User: The target is a bacterial MaoC-like acyl dehydratase: MEIGEVLPEFTCPPVTRTQLALFAGASGDHNPIHVDEDAAKASGLPGAIIHGMLSMAVLGQLVTGWVPQKNLRSFATRFAAMNYPGDAIICRGKVVGKCQEGGENLVDLELEAWNSRGEKTLAGSARVMLS
The starting binder is a nanobody: EVQLQASGGGFVQPGGSLRLSCAASGATLSDYHRGWFRQAPGKEREFVSAISSGFLPLHYYADSVKGRFTISRDNSKNTVYLQMNSLRAEDTATYYCAWVRYMRSLTSFDYWGQGTQVTVSS

The two are predicted to dock like this:
Amino acid sequence: MEIGEVLPEFTCPPVTRTQLALFAGASGDHNPIHVDEDAAKASGLPGAIIHGMLSMAVLGQLVTGWVPQKNLRSFATRFAAMNYPGDAIICRGKVVGKCQEGGENLVDLELEAWNSRGEKTLAGSARVMLS
Amino acid sequence: EVQLQASGGGFVQPGGSLRLSCAASGATLSDYHRGWFRQAPGKEREFVSAISSGFLPLHYYADSVKGRFTISRDNSKNTVYLQMNSLRAEDTATYYCAWVRYMRSLTSFDYWGQGTQVTVSS
Repeated sequence: MEIGEVLPEFTCPPVTRTQLALFAGASGDHNPIHVDEDAAKASGLPGAIIHGMLSMAVLGQLVTGWVPQKNLRSFATRFAAMNYPGDAIICRGKVVGKCQEGGENLVDLELEAWNSRGEKTLAGSARVMLS
Repeated sequence: EVQLQASGGGFVQPGGSLRLSCAASGATLSDYHRGWFRQAPGKEREFVSAISSGFLPLHYYADSVKGRFTISRDNSKNTVYLQMNSLRAEDTATYYCAWVRYMRSLTSFDYWGQGTQVTVSS
């Protein structure tokens, strides 16, 4: 892995309302704006929105498809814009750093999630051990 | 012994469609990424598409096939599919399925099928 190396751009297809409901049950996030179209509209939103935690989970899946989970040393994200049902979640990643600590080869990744409207919805980082 | 059996190839006119399938036997491999590669005569093998394992499957498509090809999987059948629409002459190749636990590159997979021929000609 070299600094500046760009990971393949993976896409999560548009998330269905069934997937949103299953995610709400598993995560414990029962906020109506994430699963109920009418509640979202009553709150001034154009419709139900995808949980920020779901988008974070998609980026996490990108990284754990790359390395075993035990090798993921840090993972952090910052929310920037919303996803709605019908949006794809587009995942981008780039190697931004390398180092050795305690005999371990570590790689730093810059991660992004984007919606189908061309907006960055998450900015993230990860540190992984390669062995 | 793990074996991958690809099928669904054939002869089709430009603009036509084919659906490829690839089933794994000898192990379940439910946590494996599943991909398709192709190789035309005299050319290097190239990556076509991949689908991740996990609750929400992540898809990747080479630029040359985006919007025309759709990858999918069925974990209960230990299978990956490639729906190929709007086929062009340049899609003519032997198509290989391949499976990998940790996808660190677009060229190195753990298990490979024997391939199925796709020929697009008028």
How does it sit?

Advisor: All structures and outcomes here are model predictions, and experiments might show otherwise. Numbering is sequential along each chain, not an antibody scheme.

In CDR2, L56 rests against target C12, Q19 and L54, and L58 against target F10, C12, Q61 and L62. H59 pairs backbones with target T11, while framework Y60 covers target P8 to F10. In CDR3, Y102 lies along target W66, V67 and P68, and M103 hydrogen-bonds to the target's G65 backbone.

The best design so far, initially this one, is the template for each trial's replacements.

User: Up, down or flat: how do L56E, H59F and M103L affect binding?

Advisor: Sharply down, by prediction, with no reliable pose. Glutamate brings charge to a largely nonpolar patch around target C12 and L54, a plausible cost, though the other replacements may contribute.

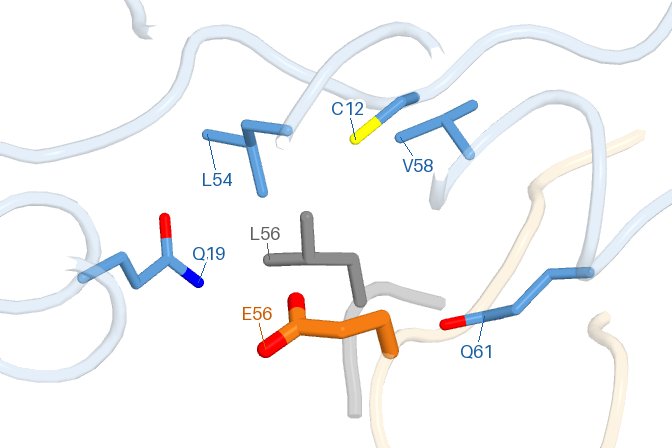
L56E overlaid on the template's pose near target C12, Q19 and L54, with the old side chain gray, the new orange and target residues blue. These views use one predicted model apiece and draw its polar contacts as dashes; only those that persist from model to model count as bonds in the text.

User: With S53G and G54L, is the complex more or less stable?

Advisor: Less stable, the model says. The new leucine reaches target Q61, but position 53 loses its hydrogen bond there and binder L56 leaves target Q19. The loop may resettle unfavorably.

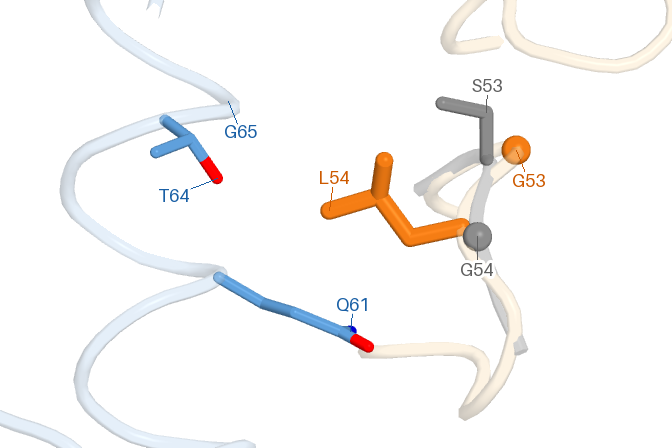
S53G and G54L beside target Q61, T64 and G65.

User: What do L58V and Y102K do to recognition?

Advisor: Predicted recognition suffers badly, and no placement is convincing. Valine shortens the side chain against target F10 and C12, while lysine removes the ring along target W66 to P68. Either could be responsible.

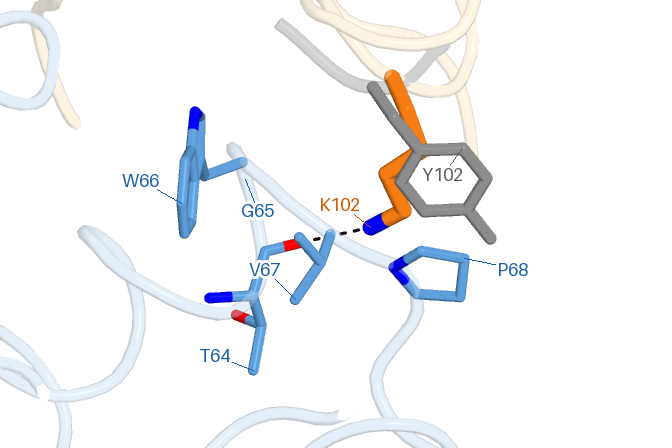
Y102K beside target W66, V67 and P68.

User: Up, down or flat for Y102S alone?

Advisor: Far down in the prediction, without a dependable pose. Serine is probably too small to cover target W66, V67 and P68 as tyrosine does.

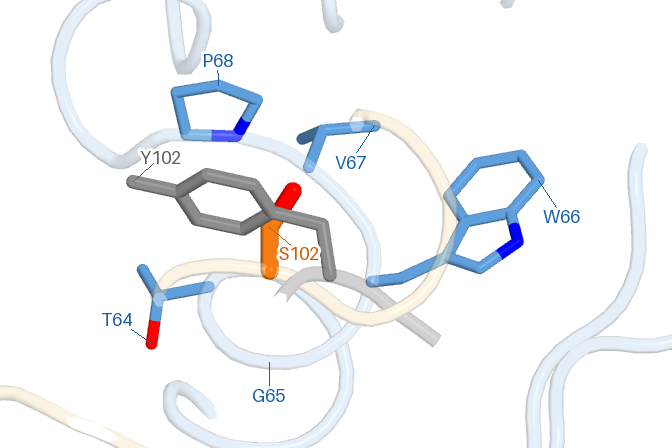
Y102S near target W66, V67 and P68.

User: Would A50L, G54V and L106I make the complex more or less stable?

Advisor: Much less stable, as modelled, and its arrangement is uncertain. Binder A50 and G54 only graze target F10 and Q61, so added bulk may not fit. The altered side chain against target P8 could matter too.

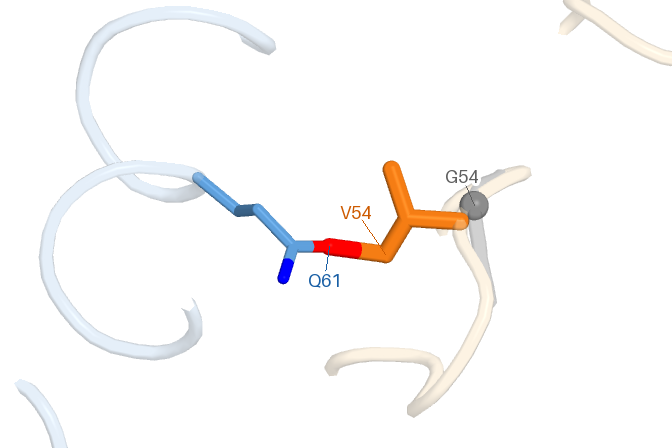
G54V beside target Q61.

User: How is recognition with L58I, M103L and L106I?

Advisor: It is expected to suffer greatly, with no trustworthy pose. The original residues meet target F10, C12 and P8. All stay hydrophobic, so shape may matter here beyond greasiness.

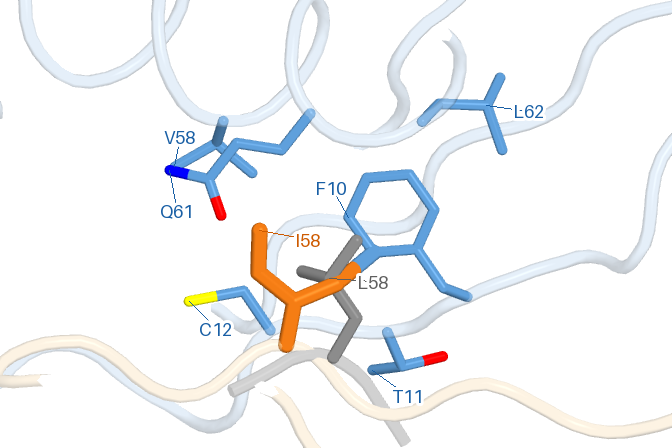
L58I near target F10, C12 and Q61.

User: Does binding go up, down or stay flat with A50R, F55Q and L56W?

Advisor: Steeply down, by prediction; the binder finds no clear placement. A charge arrives near target F10, a ring skimming target Q19 and L22 disappears, and position 56 grows. Their effects cannot be separated.

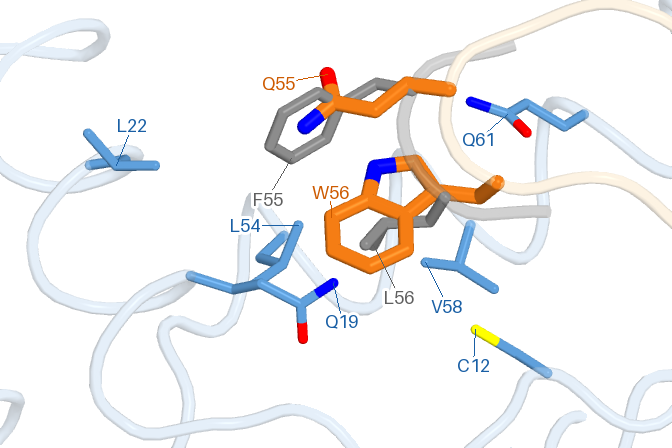
F55Q and L56W near target C12, Q19 and L22.

User: More or less stable with H33Y, L56W and H59Y?

Advisor: More stable in the model, so this becomes the template. W56 meets target V15, Q19 and L54, Y33 stays against target G65, and Y59 keeps the pairing with target T11, although binder S53 loses its hydrogen bond. Larger rings may cover the surface better, but none earns individual credit. Tryptophan alone seems unlikely to explain the previous trial.

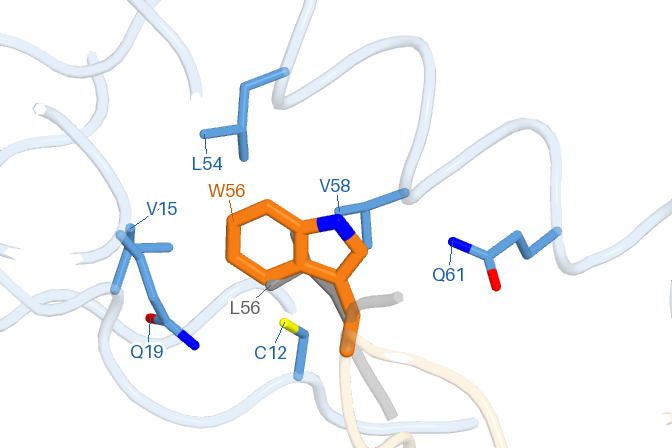
L56W beside target V15, Q19 and L54.

User: What happens to recognition with F55R and L58A?

Advisor: Computed recognition falls heavily, leaving no credible pose. Alanine probably leaves a gap against target F10 and C12, and arginine replaces a ring resting on target Q19.

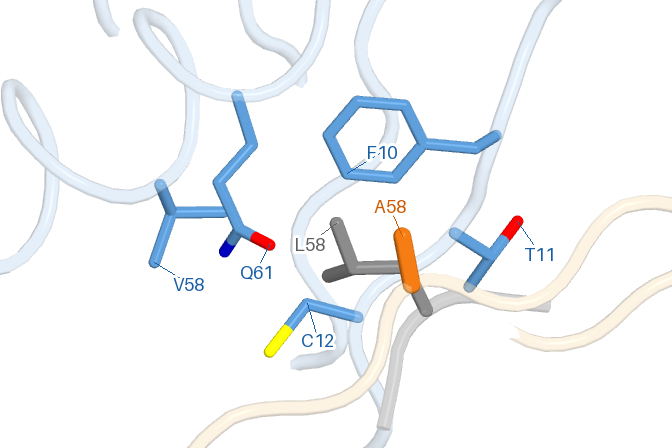
L58A near target F10, C12 and Q61.

User: Up, down or flat for L58F and Y59T?

Advisor: Far down, the model predicts, and the pose is unresolved. Phenylalanine may crowd leucine's site by target F10, while threonine offers target P13 less surface than tyrosine.

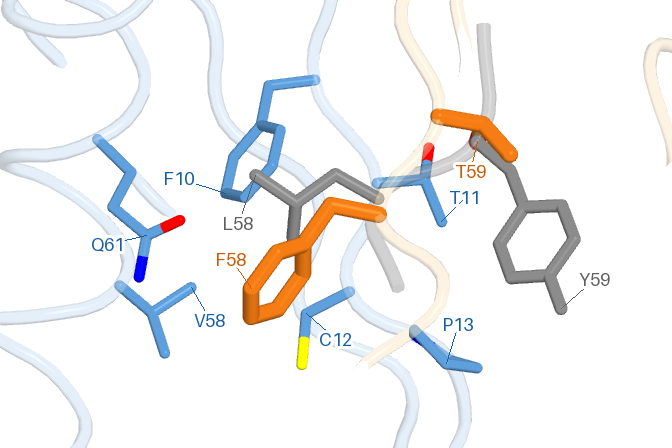
L58F and Y59T near target F10, C12 and P13.

User: Would Y102H leave the complex more or less stable?

Advisor: Much less stable, by prediction. Histidine keeps target V67 and P68 but loses G65 and W66, and binder R104 loses its hydrogen bond to W66. New framework contacts do not compensate. A smaller, more polar ring seems insufficient.

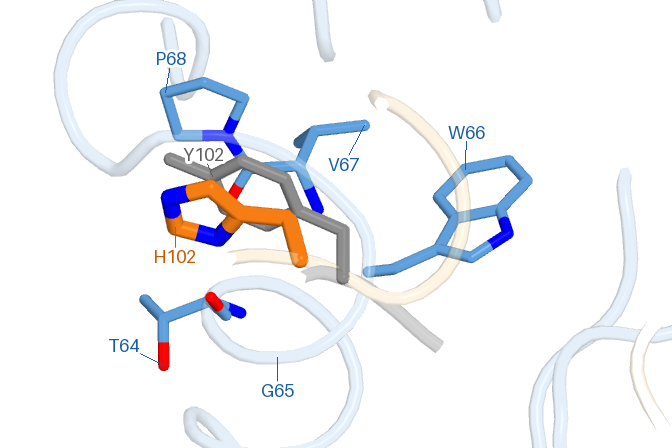
Y102H beside target G65, W66, V67 and P68.

User: How does P57G affect recognition?

Advisor: Predicted recognition improves, and the template now includes it. Glycine gives up most of proline's contact with target P13, but binder F55 gains a backbone hydrogen bond to target Q19, W56 reaches target V58, and Y59 settles against target T11. Flexibility probably helps these neighbors fit, outweighing some lost CDR3 contacts.

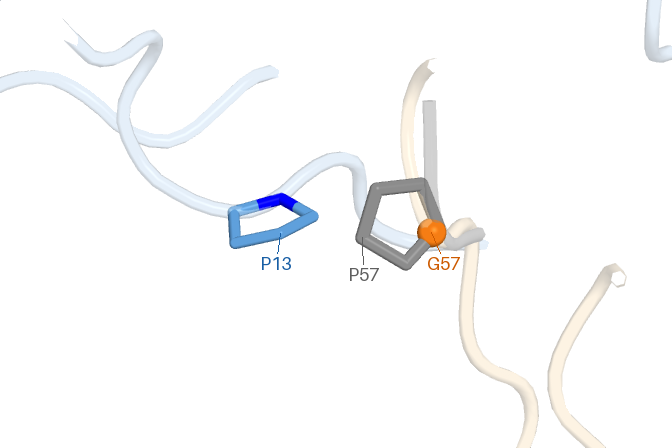
P57G beside target P13.

User: Up, down or flat with Y33G and Y102S?

Advisor: Sharply down, as computed. Position 33 leaves target G65, serine only brushes target G65 and W66, and binder K66 loses a salt bridge to target E9. The earlier Y102S trial suggests that replacement could suffice.

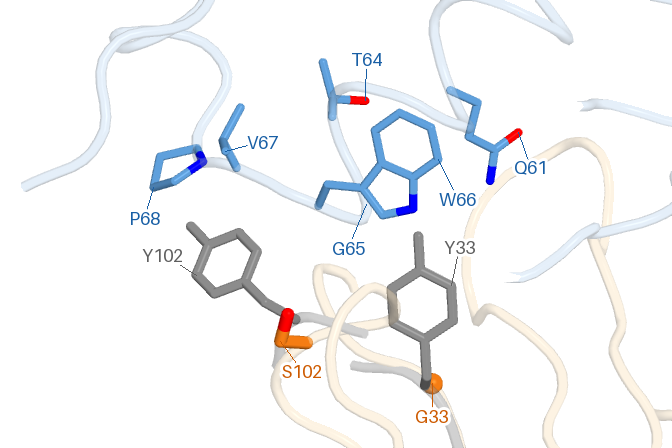
Y33G and Y102S near target G65, W66 and P68.

User: Is the complex more or less stable with G57L, L58D and Y59K?

Advisor: Far less stable in the prediction, with no settled pose. Aspartate puts charge against nonpolar target F10 and C12, probably a costly burial, while the flexible glycine and the ring on target P13 also go.

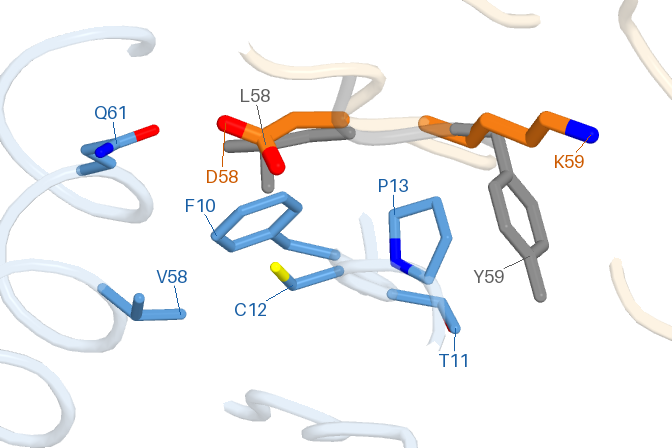
L58D and Y59K near target F10, C12 and P13.

User: What about recognition with F55W, M103T and R104K?

Advisor: It suffers in the model, and the binder shifts. W55 still meets target Q19 and L22 but lacks the hydrogen bond. Positions 103 and 104 leave target G65 and W66 and merely skim L130 and S131, suggesting a loosened CDR3.

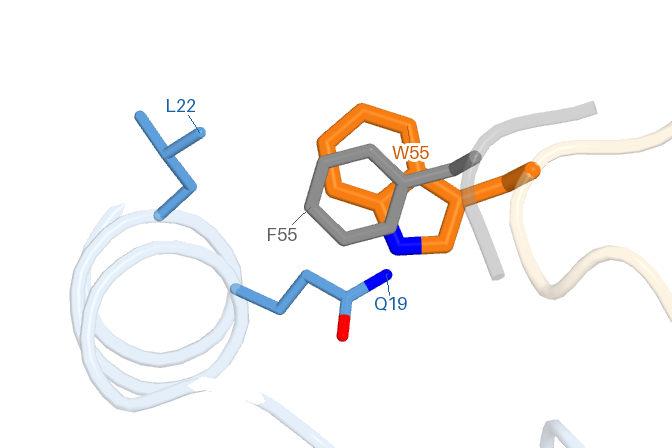
F55W beside target Q19 and L22.

User: Up, down or flat for R34M and S105K?

Advisor: Up, by prediction, and both join the template. Where serine had no lasting contact, K105 forms a salt bridge with target E5. Binder R104 hydrogen-bonds to target W66 again, though the bridge to target E9 is lost. The new charge pair plausibly helps, but M34, with no steady target contact, could act indirectly.

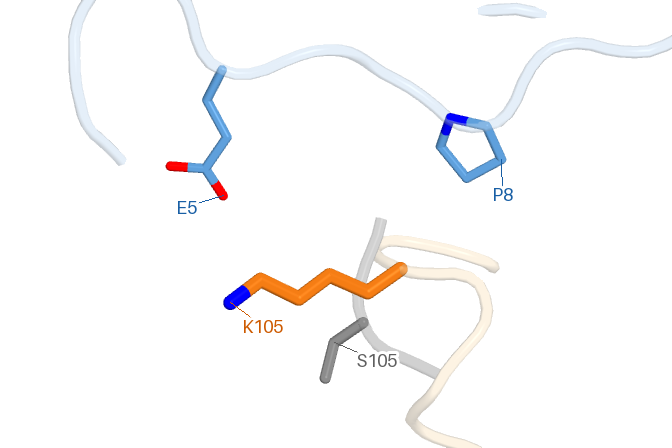
S105K near target E5 and P8, with the earlier binder overlaid on the new pose.

User: More or less stable with F55I, L58I and Y59Q?

Advisor: Much less stable, the model predicts. The backbone hydrogen bonds persist and I58 keeps leucine's partners, but side-chain contacts with target Q19, L22 and T11 go, and binder W56 leaves target C12. Losing the rings may thin the packing.

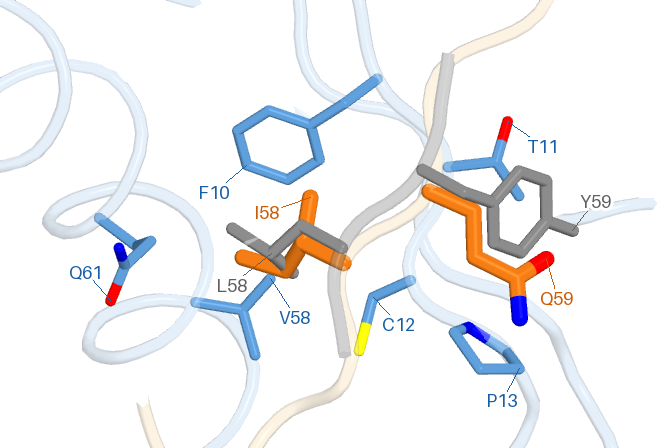
L58I and Y59Q near target F10, T11, C12 and P13.

User: Which design is best overall?

Advisor: The one carrying H33Y, R34M, L56W, P57G, H59Y and S105K, predicted to bind far better than the start, with a confidently modelled interface: EVQLQASGGGFVQPGGSLRLSCAASGATLSDYYMGWFRQAPGKEREFVSAISSGFWGLYYYADSVKGRFTISRDNSKNTVYLQMNSLRAEDTATYYCAWVRYMRKLTSFDYWGQGTQVTVSS

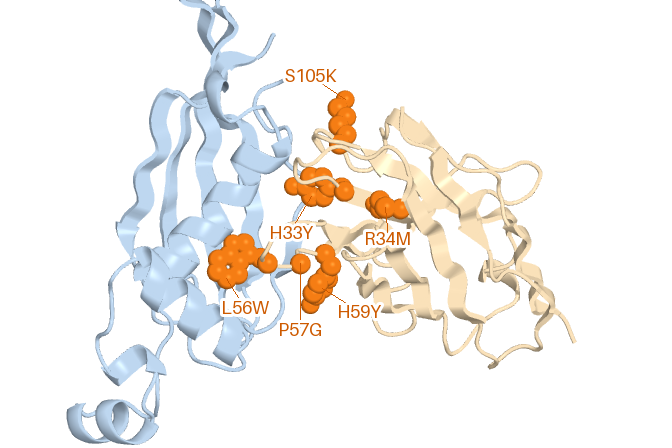
The final complex, target pale blue and binder pale orange, with side chains that differ from the start as orange spheres.

User: What does this target want from a binder?

Advisor: The predictions favor hydrophobic and aromatic packing from CDR2 and CDR3, supported by backbone hydrogen bonds to target T11, Q19, G65 and W66.

The clearest single-replacement evidence supports tyrosine at binder 102, along target W66 to P68, and glycine over proline at 57. Evidence from combinations favors leucine at 58 against target F10 and C12, tryptophan at 56 among target V15, F23 and L54, and rings at 33, 55 and 59. It also favors keeping M103 and R104, with lysine at 105 facing target E5. Binder Y60 covers target P8 to F10 but is untested.

The predictions argue against smaller or more polar residues at 102 and, less certainly, against acidic residues at 56 or 58, bulk at 50 or 54, and even conservative replacements of L58.